The binder covers a surface of the FHA domain-containing protein from Actinomycetes that is made mostly of loops, with a few strand residues among them. This patch offers a mixture of nonpolar side chains, charged groups and exposed backbone.

The target sequence, which may be one domain of the protein: MKSPFDAQPSVTVAGGAAIGRNPASVGGRTPVVIASPGRLLSRTHVLVDVDENGRILVTDADSANGVELDMTPPVQLTPGVPCVIAPGTTLVLGDVRCTIRLV

The starting design, an antibody Fv: VH: EVQLVESGGGVVQPGGSLRLSCAASGFTFSSSVMHWVRQAPGKGLEWVSVISGSGGYTYYADSVKGRFSISRDDSKNSLYLQMNSLRTEDTALYYCAKLRPPGPDEIGKNNPGLDVWGQGTTVTVSS VL: QSVLTQPPSASGTPGQRVTISCSGSSSNIGSYNVNWYQQLPGTAPKLLIYSNNNRPSGVPDRFSGSKSGTSASLAISGLQSEDEADYYCAAPDKKTPLVFGGGTKLTVL

Computed backbone of the complex, before any changes:
Amino acid sequence: MKSPFDAQPSVTVAGGAAIGRNPASVGGRTPVVIASPGRLLSRTHVLVDVDENGRILVTDADSANGVELDMTPPVQLTPGVPCVIAPGTTLVLGDVRCTIRLV
Amino acid sequence: EVQLVESGGGVVQPGGSLRLSCAASGFTFSSSVMHWVRQAPGKGLEWVSVISGSGGYTYYADSVKGRFSISRDDSKNSLYLQMNSLRTEDTALYYCAKLRPPGPDEIGKNNPGLDVWGQGTTVTVSS
Amino acid sequence: QSVLTQPPSASGTPGQRVTISCSGSSSNIGSYNVNWYQQLPGTAPKLLIYSNNNRPSGVPDRFSGSKSGTSASLAISGLQSEDEADYYCAAPDKKTPLVFGGGTKLTVL
């Protein structure tokens, strides 16, 4: 049984985010640090942005293990190329899973 | 009309430098992913470099890493390629190209392709 | 040679169906979608197929793409003389954001 406070960390940011083990602030985006027990998450792994039409864009930031959308069938992102996702889509980032929502 | 126009090509000696420019019009440049692609005379296409819409991601072919630098100036709708330490094998027609933006119903489309290309600018590196 | 392997040439007569293959590996075509470009003589490349099997507006439906495993194929049905061009497959790779095949010169006899 896990504590509610330990089991479901979430981070809310205004604007864009750069997600990884130790991400730099890329293009004015907010760094979002996520623990990667297996260390399969890159330092800066994925960029998340929202465009002027409210669409969520994710970009693989040249990660070592890639970015996969948890869909049926799974979709592997093209490095450096923004991909539109639906709110609530889960990203597979090496040994870490991250769900993206609009709030 | 969507248009890309390259300029800045020329003839240089090995070890020289050139700066290529690509003027964009007819689309929202600041959100567009941009590429440089080159083609040596009589040869195939070779990818050179990419820059993301916000400029936060850049990447280079191994053949040009450390010598070429891609940049953009969104206020001028312009893409640049700074080429240093030029070699004879850099001789080519250099194209700029833009990545096709995803359409409204293209959730999960992850390789939309380069849909607009310029006509290229020629770089010749020779003694 | 090229990371993506294409035959250097292909040919057909008007009305025929021809295919152009593109062979890669698990690090590129096996992991990522494939685009195709047409380059008419003396012109810039044109996007012909994106994301394996989608046609941009203005590309005739006689052009089609497919992907299986680590290989991709461009098919041209109802071959026409204006289809004489160079054709390139392209895909991301785990090491490089974009790689092109070596190109196939299609001759219409």

Every structure and binding outcome here comes from computation, not experiment. Numbering is sequential along each chain, and binder residues are marked VH or VL. Each candidate is built from and compared with the reference, meaning the best design so far. The first reference is the starting design, which has no reliably modelled position on the target.

What does VH Y57W do in CDR-H2?

Result: It is predicted to weaken binding, and is dropped. Tryptophan replaces the phenol of tyrosine with a larger double ring. Neither design can be placed on the target with confidence, so contacts cannot explain the difference.

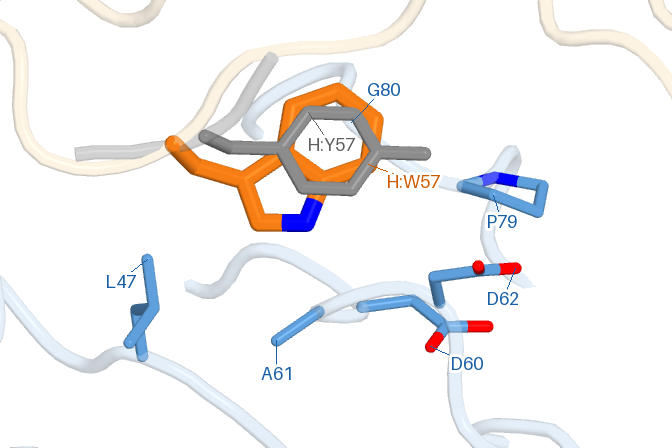
VH Y57W is shown near target Ala61, Asp62, Pro79 and Gly80, with the old side chain gray, the new one orange and target residues blue. The close-ups each come from a single predicted structure, whose polar contacts are dashed; the description keeps to bonds found in a majority of the models.

How does VH D105W, in CDR-H3, fare?

Result: This mutation is also predicted to weaken binding, so the starting design remains the reference. A small acid gives way to a bulky aromatic group, but without a dependable pose for either design the cause is unknown.

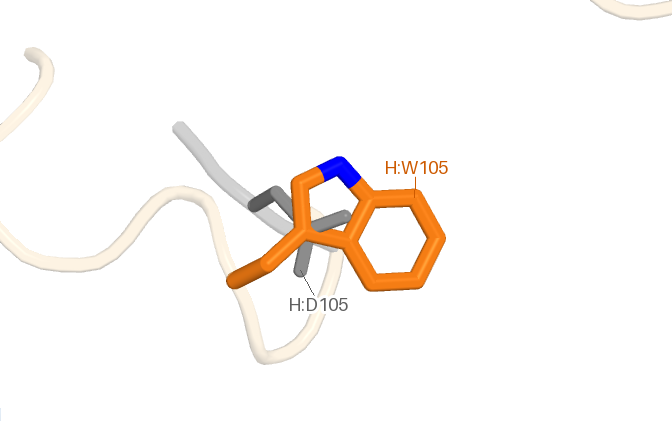
VH D105W is shown with no target residue near enough to draw.

What happens with VH S54D/Y59R, both in CDR-H2?

Result: The pair is predicted to strengthen binding, and this candidate becomes the reference. The Fv now takes a defined position. VH Asp54 forms a salt bridge with target Arg29, while VH Arg59 lies against target Asp62 and forms another.

The original serine and tyrosine are neutral and could make neither bridge. Two charge pairs of opposite orientation plausibly help to align the loop on the target, although neither mutation can be credited alone.

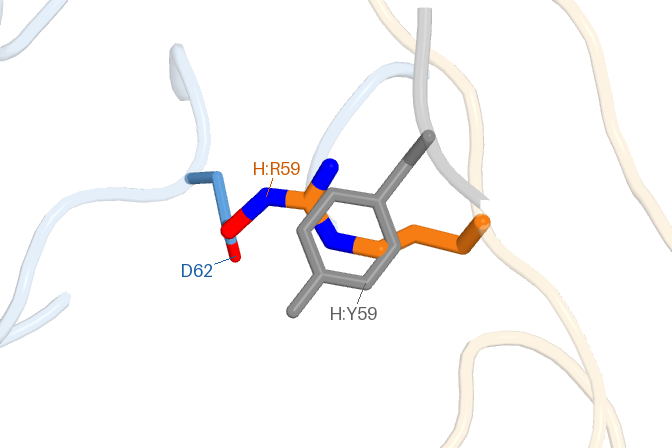
VH Y59R is shown beside target Asp62.

What follows from VH R59Y/I107Y/N110I?

Result: Binding is predicted to weaken greatly, and the pose becomes uncertain. In the reference, VH Arg59 pairs with target Asp62, and VH Ile107 rests on target Val84 and Ile85. VH Asn110 lies against target Val75 and Leu77, hydrogen-bonds to the backbone of target Gln76, and uses its own backbone to bond with target Thr78.

The candidate removes a charge, enlarges a nonpolar contact and takes away a polar amide all at once. Any of these could contribute, and none is kept.

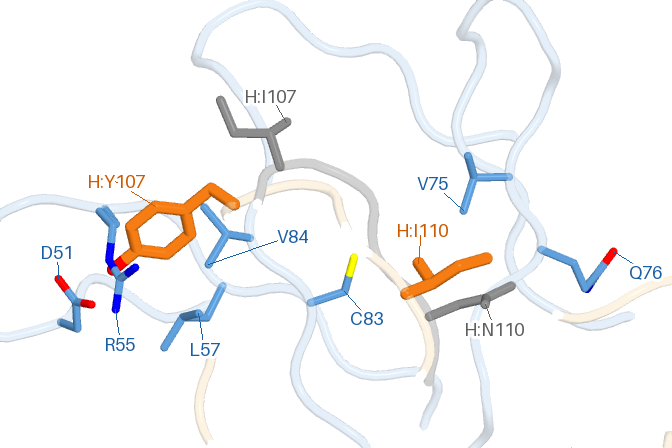
VH N110I and I107Y are overlaid on the reference pose, near target Arg55, Val75, Gln76, Cys83 and Val84.

How does VH I107G, together with VL S31G, compare?

Result: The two glycines are predicted to weaken binding sharply, and are discarded. The candidate has no settled pose. Glycine removes the VH Ile107 side chain that covers target Val84 and Ile85, whereas VL Ser31 only grazes target Gln76. Lost nonpolar packing seems the likelier cause, but added loop flexibility could matter at either site.

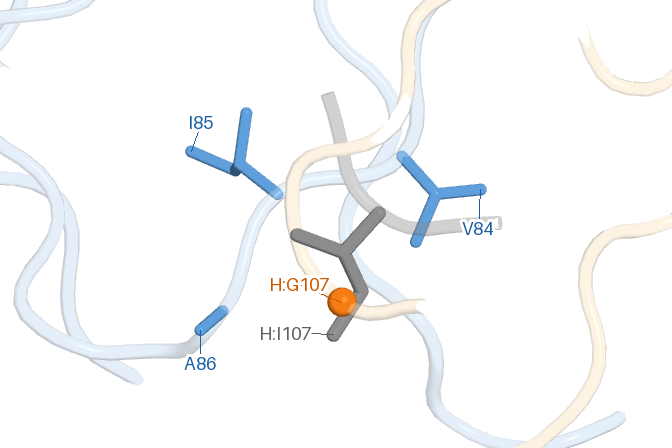
VH I107G is shown with target Val84, Ile85 and Ala86.

What is the effect of VH G108L?

Result: Predicted binding weakens greatly, with no reliable placement, so glycine stays. In the reference, VH Gly108 makes a backbone-to-backbone hydrogen bond with target Val84. Such a bond requires the two main chains to come close, and a leucine side chain probably obstructs that approach or changes the shape of the loop.

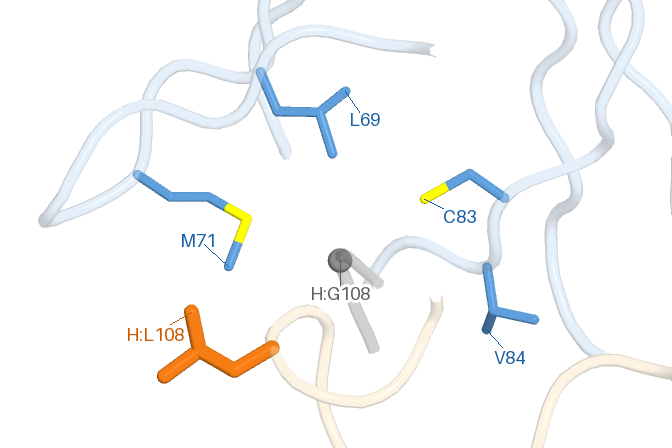
VH G108L is overlaid on the reference pose beside target Leu69, Met71, Cys83 and Val84.

What comes of VH V33Y/N110W combined with VL P92Q?

Result: This candidate is predicted to weaken binding severely, and is set aside without a defined pose. In the reference, VH Val33 brushes target Gly80 and Pro82, VH Asn110 bonds to target Gln76 and Thr78, and VL Pro92 sits against that same threonine. All three replacements are larger, so crowding is a reasonable guess, though their separate effects are unknown.

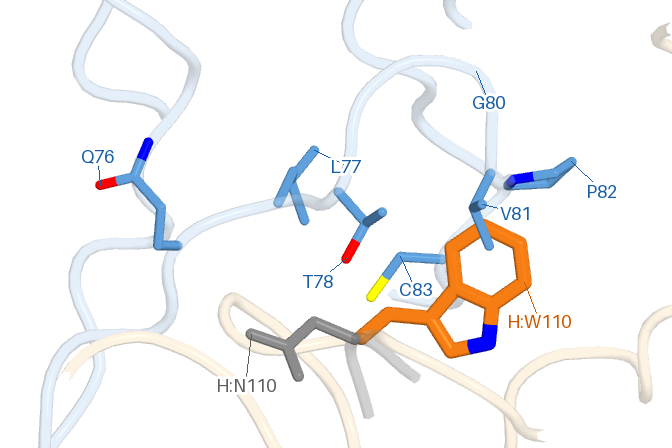
VH N110W is overlaid on the reference pose, with target residues including Gln76, Leu77, Thr78 and Val81.

And what about VH G108P?

Result: Proline is predicted to weaken binding greatly, leaving the pose unresolved and the reference unchanged. It has no backbone NH and restricts main-chain angles, either of which could upset the hydrogen bond to target Val84. Taken with the leucine result, this suggests that VH position 108 needs the small size or conformational freedom of glycine.

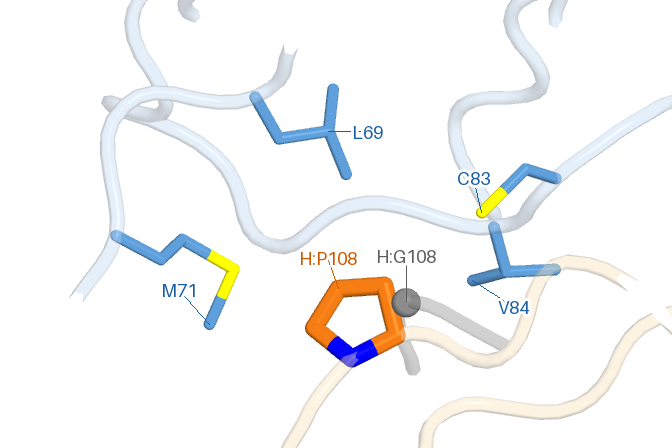
VH G108P is shown near target Leu69, Met71, Cys83 and Val84.

How does the design respond to VH L99E?

Result: A large weakening of binding is predicted, and leucine is retained. VH Leu99 makes a nonpolar contact with target Val81, while the glutamate candidate cannot be placed reliably. Burying a carboxylate against valine would strip away its water without supplying a charged partner, which may account for the loss.

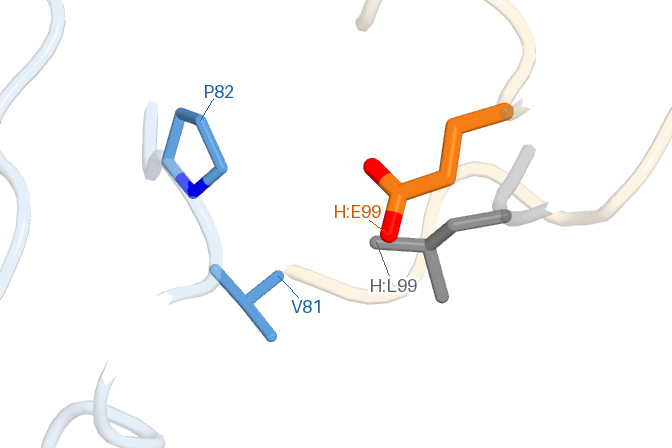
VH L99E is shown with target Val81 and Pro82.

What does VH P102R/I107V change?

Result: Together these mutations are predicted to weaken binding greatly, and neither is carried forward. In the reference, VH Pro102 and VH Ile107 both meet target Val84, and the isoleucine also reaches target Ile85. The candidate loses this defined arrangement. Arginine replaces a rigid ring with a long, charged chain, and valine is one carbon smaller than isoleucine, so either might loosen the packing.

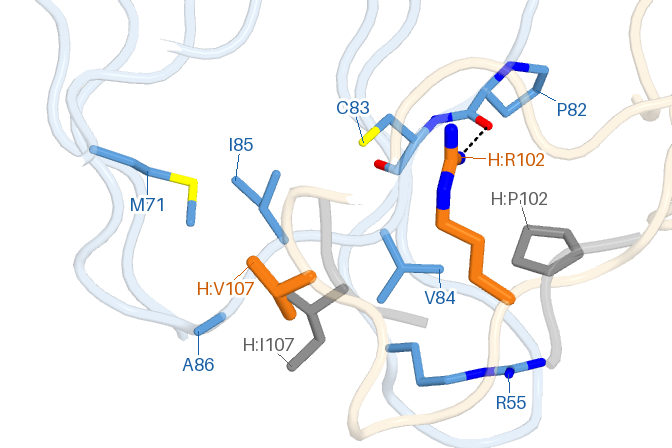
VH I107V and P102R are shown among target residues including Arg55, Met71, Val84 and Ile85.

What does VH N110I do on its own?

Result: It is predicted to weaken binding greatly, with no dependable pose, so asparagine stays. Isoleucine could in principle lie against target Val75 and Leu77, but its side chain cannot hydrogen-bond to the backbone of target Gln76. The amide or the shape of VH Asn110 therefore appears important, despite the nonpolar neighbours. This mutation could be enough to explain the earlier triple that contains it, though the other two need not be harmless.

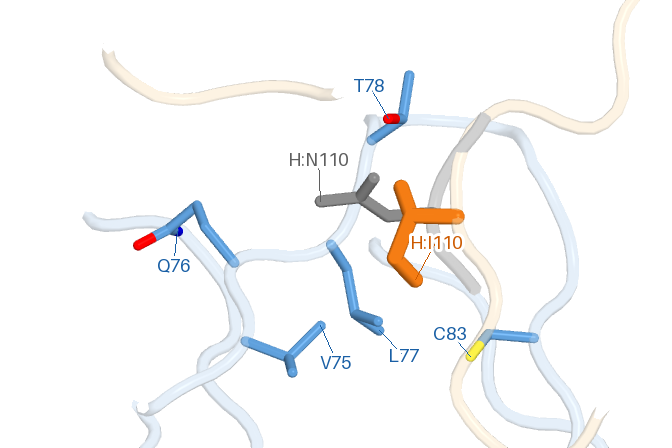
VH N110I is shown with target Val75, Gln76, Leu77, Thr78 and Cys83.

How does VL P97A, in CDR-L3, turn out?

Result: Alanine is predicted to strengthen binding, and joins VH S54D/Y59R in the reference. VL Pro97 has only a marginal contact with target Thr78, and VL Ala97 has no consistent target contact at all. The contacts do not explain the gain, although an indirect effect on loop shape is possible.

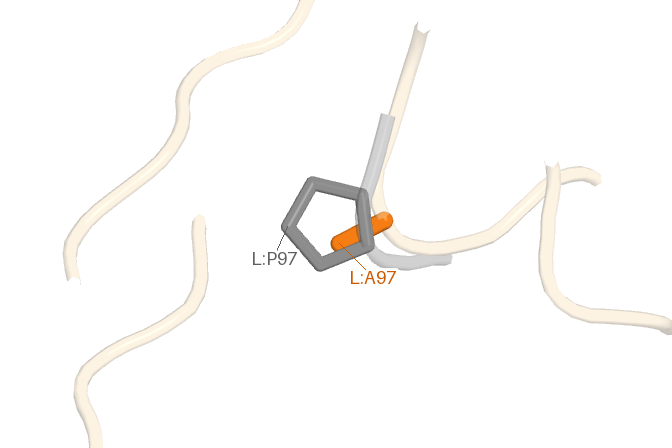
VL P97A is shown with no target residue within drawing distance.

What happens when VH K109E reverses a charge in CDR-H3?

Result: Binding is predicted to strengthen, and the mutation enters the reference. Lysine and glutamate both merely skim target Cys83, and no salt bridge to the target appears at this position. Longer-range electrostatics or a change in the loop's preferred shape might be responsible, but the contacts leave the reason open.

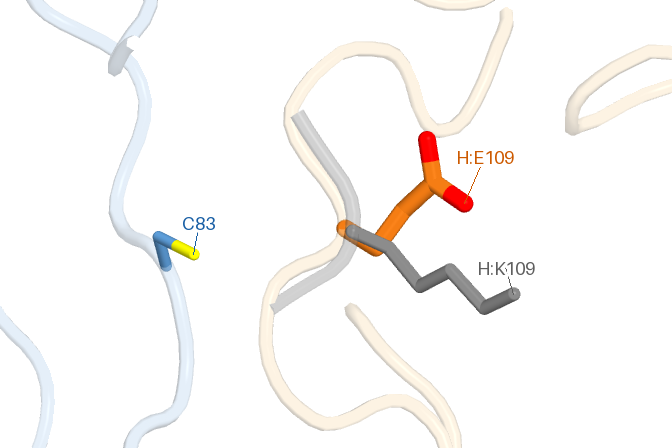
VH K109E is shown beside target Cys83.

What difference does VH Y57F make?

Result: Predicted binding is essentially unchanged, and the reference keeps tyrosine. Both rings lie against target Asp62, Pro79 and Gly80. Since phenylalanine lacks only the hydroxyl, the ring seems to provide the useful contact, as suits a surface formed partly by proline and glycine.

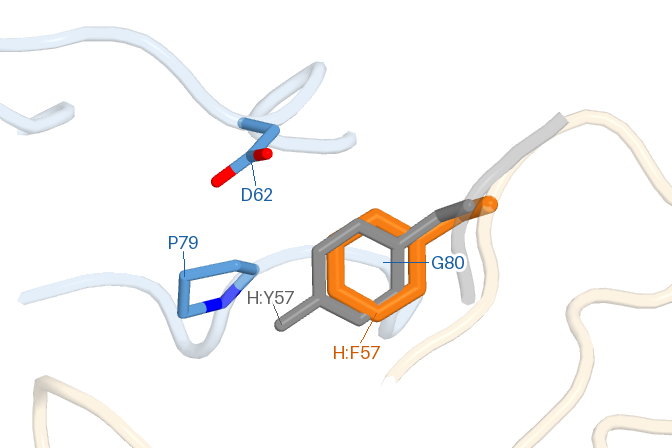
VH Y57F is shown with target Asp62, Pro79 and Gly80.

How does VH Y57W behave in the present reference?

Result: As in the starting design, it is predicted to weaken binding and is not adopted. Tryptophan meets the same target residues as tyrosine, Asp62, Pro79 and Gly80, so its extra bulk gains no new partner. A single six-membered ring may simply fit this spot better.

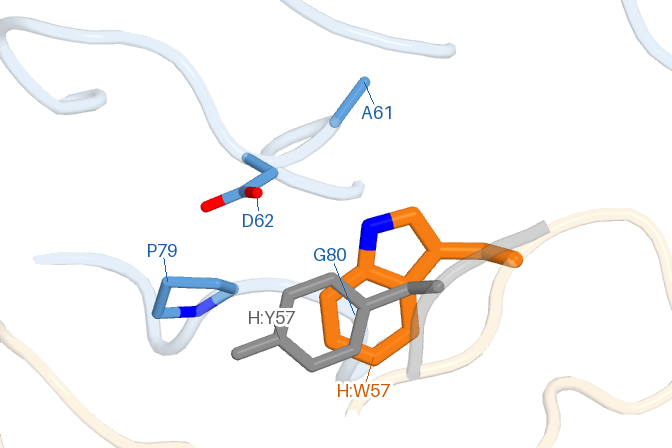
VH Y57W is shown with target Ala61, Asp62, Pro79 and Gly80.

What is the outcome of VH Y57R/E109P?

Result: The combination is predicted to weaken binding greatly, and the reference stands. No pose can be assigned with confidence. Arginine removes the aromatic ring from target Asp62, Pro79 and Gly80. Proline replaces a residue in light contact with target Cys83 and constrains the backbone between VH Gly108 and VH Asn110, both of which hydrogen-bond to the target. Either change could be responsible.

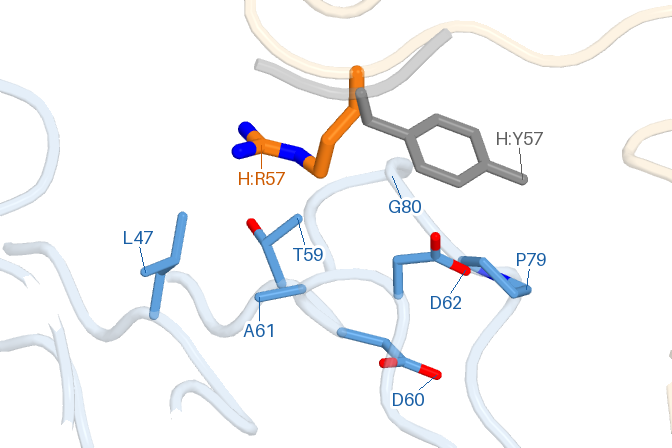
VH Y57R is shown near target residues including Leu47, Asp62, Pro79 and Gly80.

Where does VH R59Y/G103M lead?

Result: It is predicted to weaken binding, and both mutations are dropped. VH Tyr59 rests against target Asp62 and Pro79 but cannot form the salt bridge that arginine makes. The backbone hydrogen bond from VH Gly103 to target Arg55 gives way to a glancing contact by methionine. VH Tyr57 gains contact with target Ala61, yet the added packing apparently does not repay the lost polar interactions.

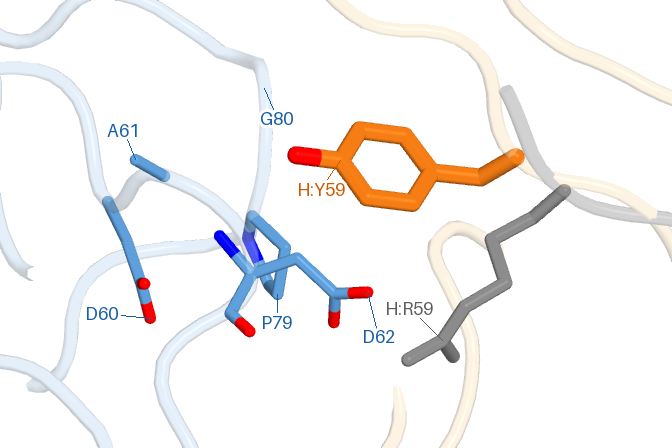
VH R59Y is shown with target Asp60, Ala61, Asp62, Pro79 and Gly80.

What does VH G55F/P101I/E109D do?

Result: These mutations are predicted to strengthen binding, and all three are carried forward. VH Gly55 has no consistent target contact, whereas VH Phe55 lies across target Leu47, Thr59, Ala61 and Gly80. VH Ile101 lightly touches target Arg55, where proline has no steady partner. VH Asp109 brushes target Pro82 as well as Cys83.

Elsewhere, VH Ile107 extends its packing to target Met71 and Ala86, while VH Gly103 loses its backbone hydrogen bond to target Arg55. Covering a largely nonpolar patch with a phenyl ring is an appealing explanation, but the CDR-H3 changes may also contribute, and no candidate separates them.

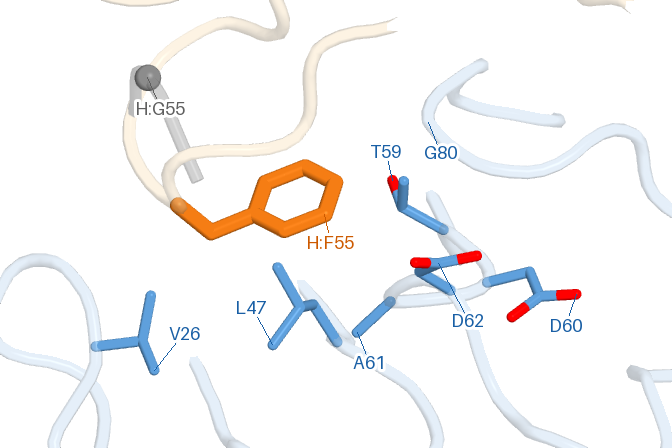
VH G55F is shown with the earlier binder overlaid on the candidate's pose, near target residues including Leu47, Thr59, Ala61 and Gly80.

This last candidate is the best overall, and is predicted to bind far more strongly than the starting design. Relative to that start, it carries VH S54D/G55F/Y59R/P101I/K109D and VL P97A, and its interface is modelled with confidence.

The final design: VH: EVQLVESGGGVVQPGGSLRLSCAASGFTFSSSVMHWVRQAPGKGLEWVSVISGDFGYTRYADSVKGRFSISRDDSKNSLYLQMNSLRTEDTALYYCAKLRIPGPDEIGDNNPGLDVWGQGTTVTVSS VL: QSVLTQPPSASGTPGQRVTISCSGSSSNIGSYNVNWYQQLPGTAPKLLIYSNNNRPSGVPDRFSGSKSGTSASLAISGLQSEDEADYYCAAPDKKTALVFGGGTKLTVL

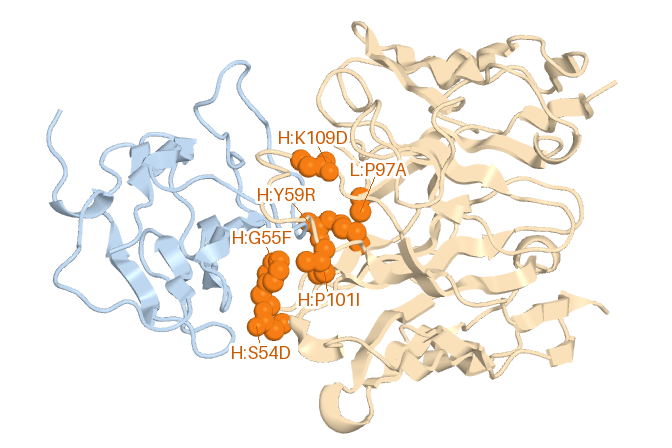
The whole final complex is shown with the target pale blue, the binder pale orange and the side chains that differ from the start as orange spheres.

For this target, the predictions favor a CDR-H2 that combines complementary charges with aromatic packing. An acid at VH 54 faces target Arg29, and an arginine at VH 59 faces target Asp62. Between them, VH Phe55 covers the patch around target Leu47 and Ala61, while tyrosine or phenylalanine at VH 57 lies over target Pro79 and Gly80.

In CDR-H3, they favor nonpolar side chains alongside close backbone contact. VH Leu99 and VH Pro112 meet target Val81. VH Pro102 rests on target Val84 and bonds through its backbone to target Arg55, and VH Ile107 spans target Met71 and Val84 through Ala86. Glycine at VH 108 and asparagine at VH 110 supply hydrogen bonds to target Val84, Gln76 and Thr78, with an acid preferred to lysine at VH 109. VL Tyr32 and VL Pro92 complete the contact around target Thr78, and alanine is preferred to proline at VL 97.

The predictions argue most directly against tryptophan at VH 57, glutamate at VH 99, leucine or proline at VH 108 and isoleucine at VH 110, along with tryptophan at VH 105 in the starting design. Replacing VH Arg59, Pro102 or Ile107 also looks risky, although that evidence comes only from combined mutations.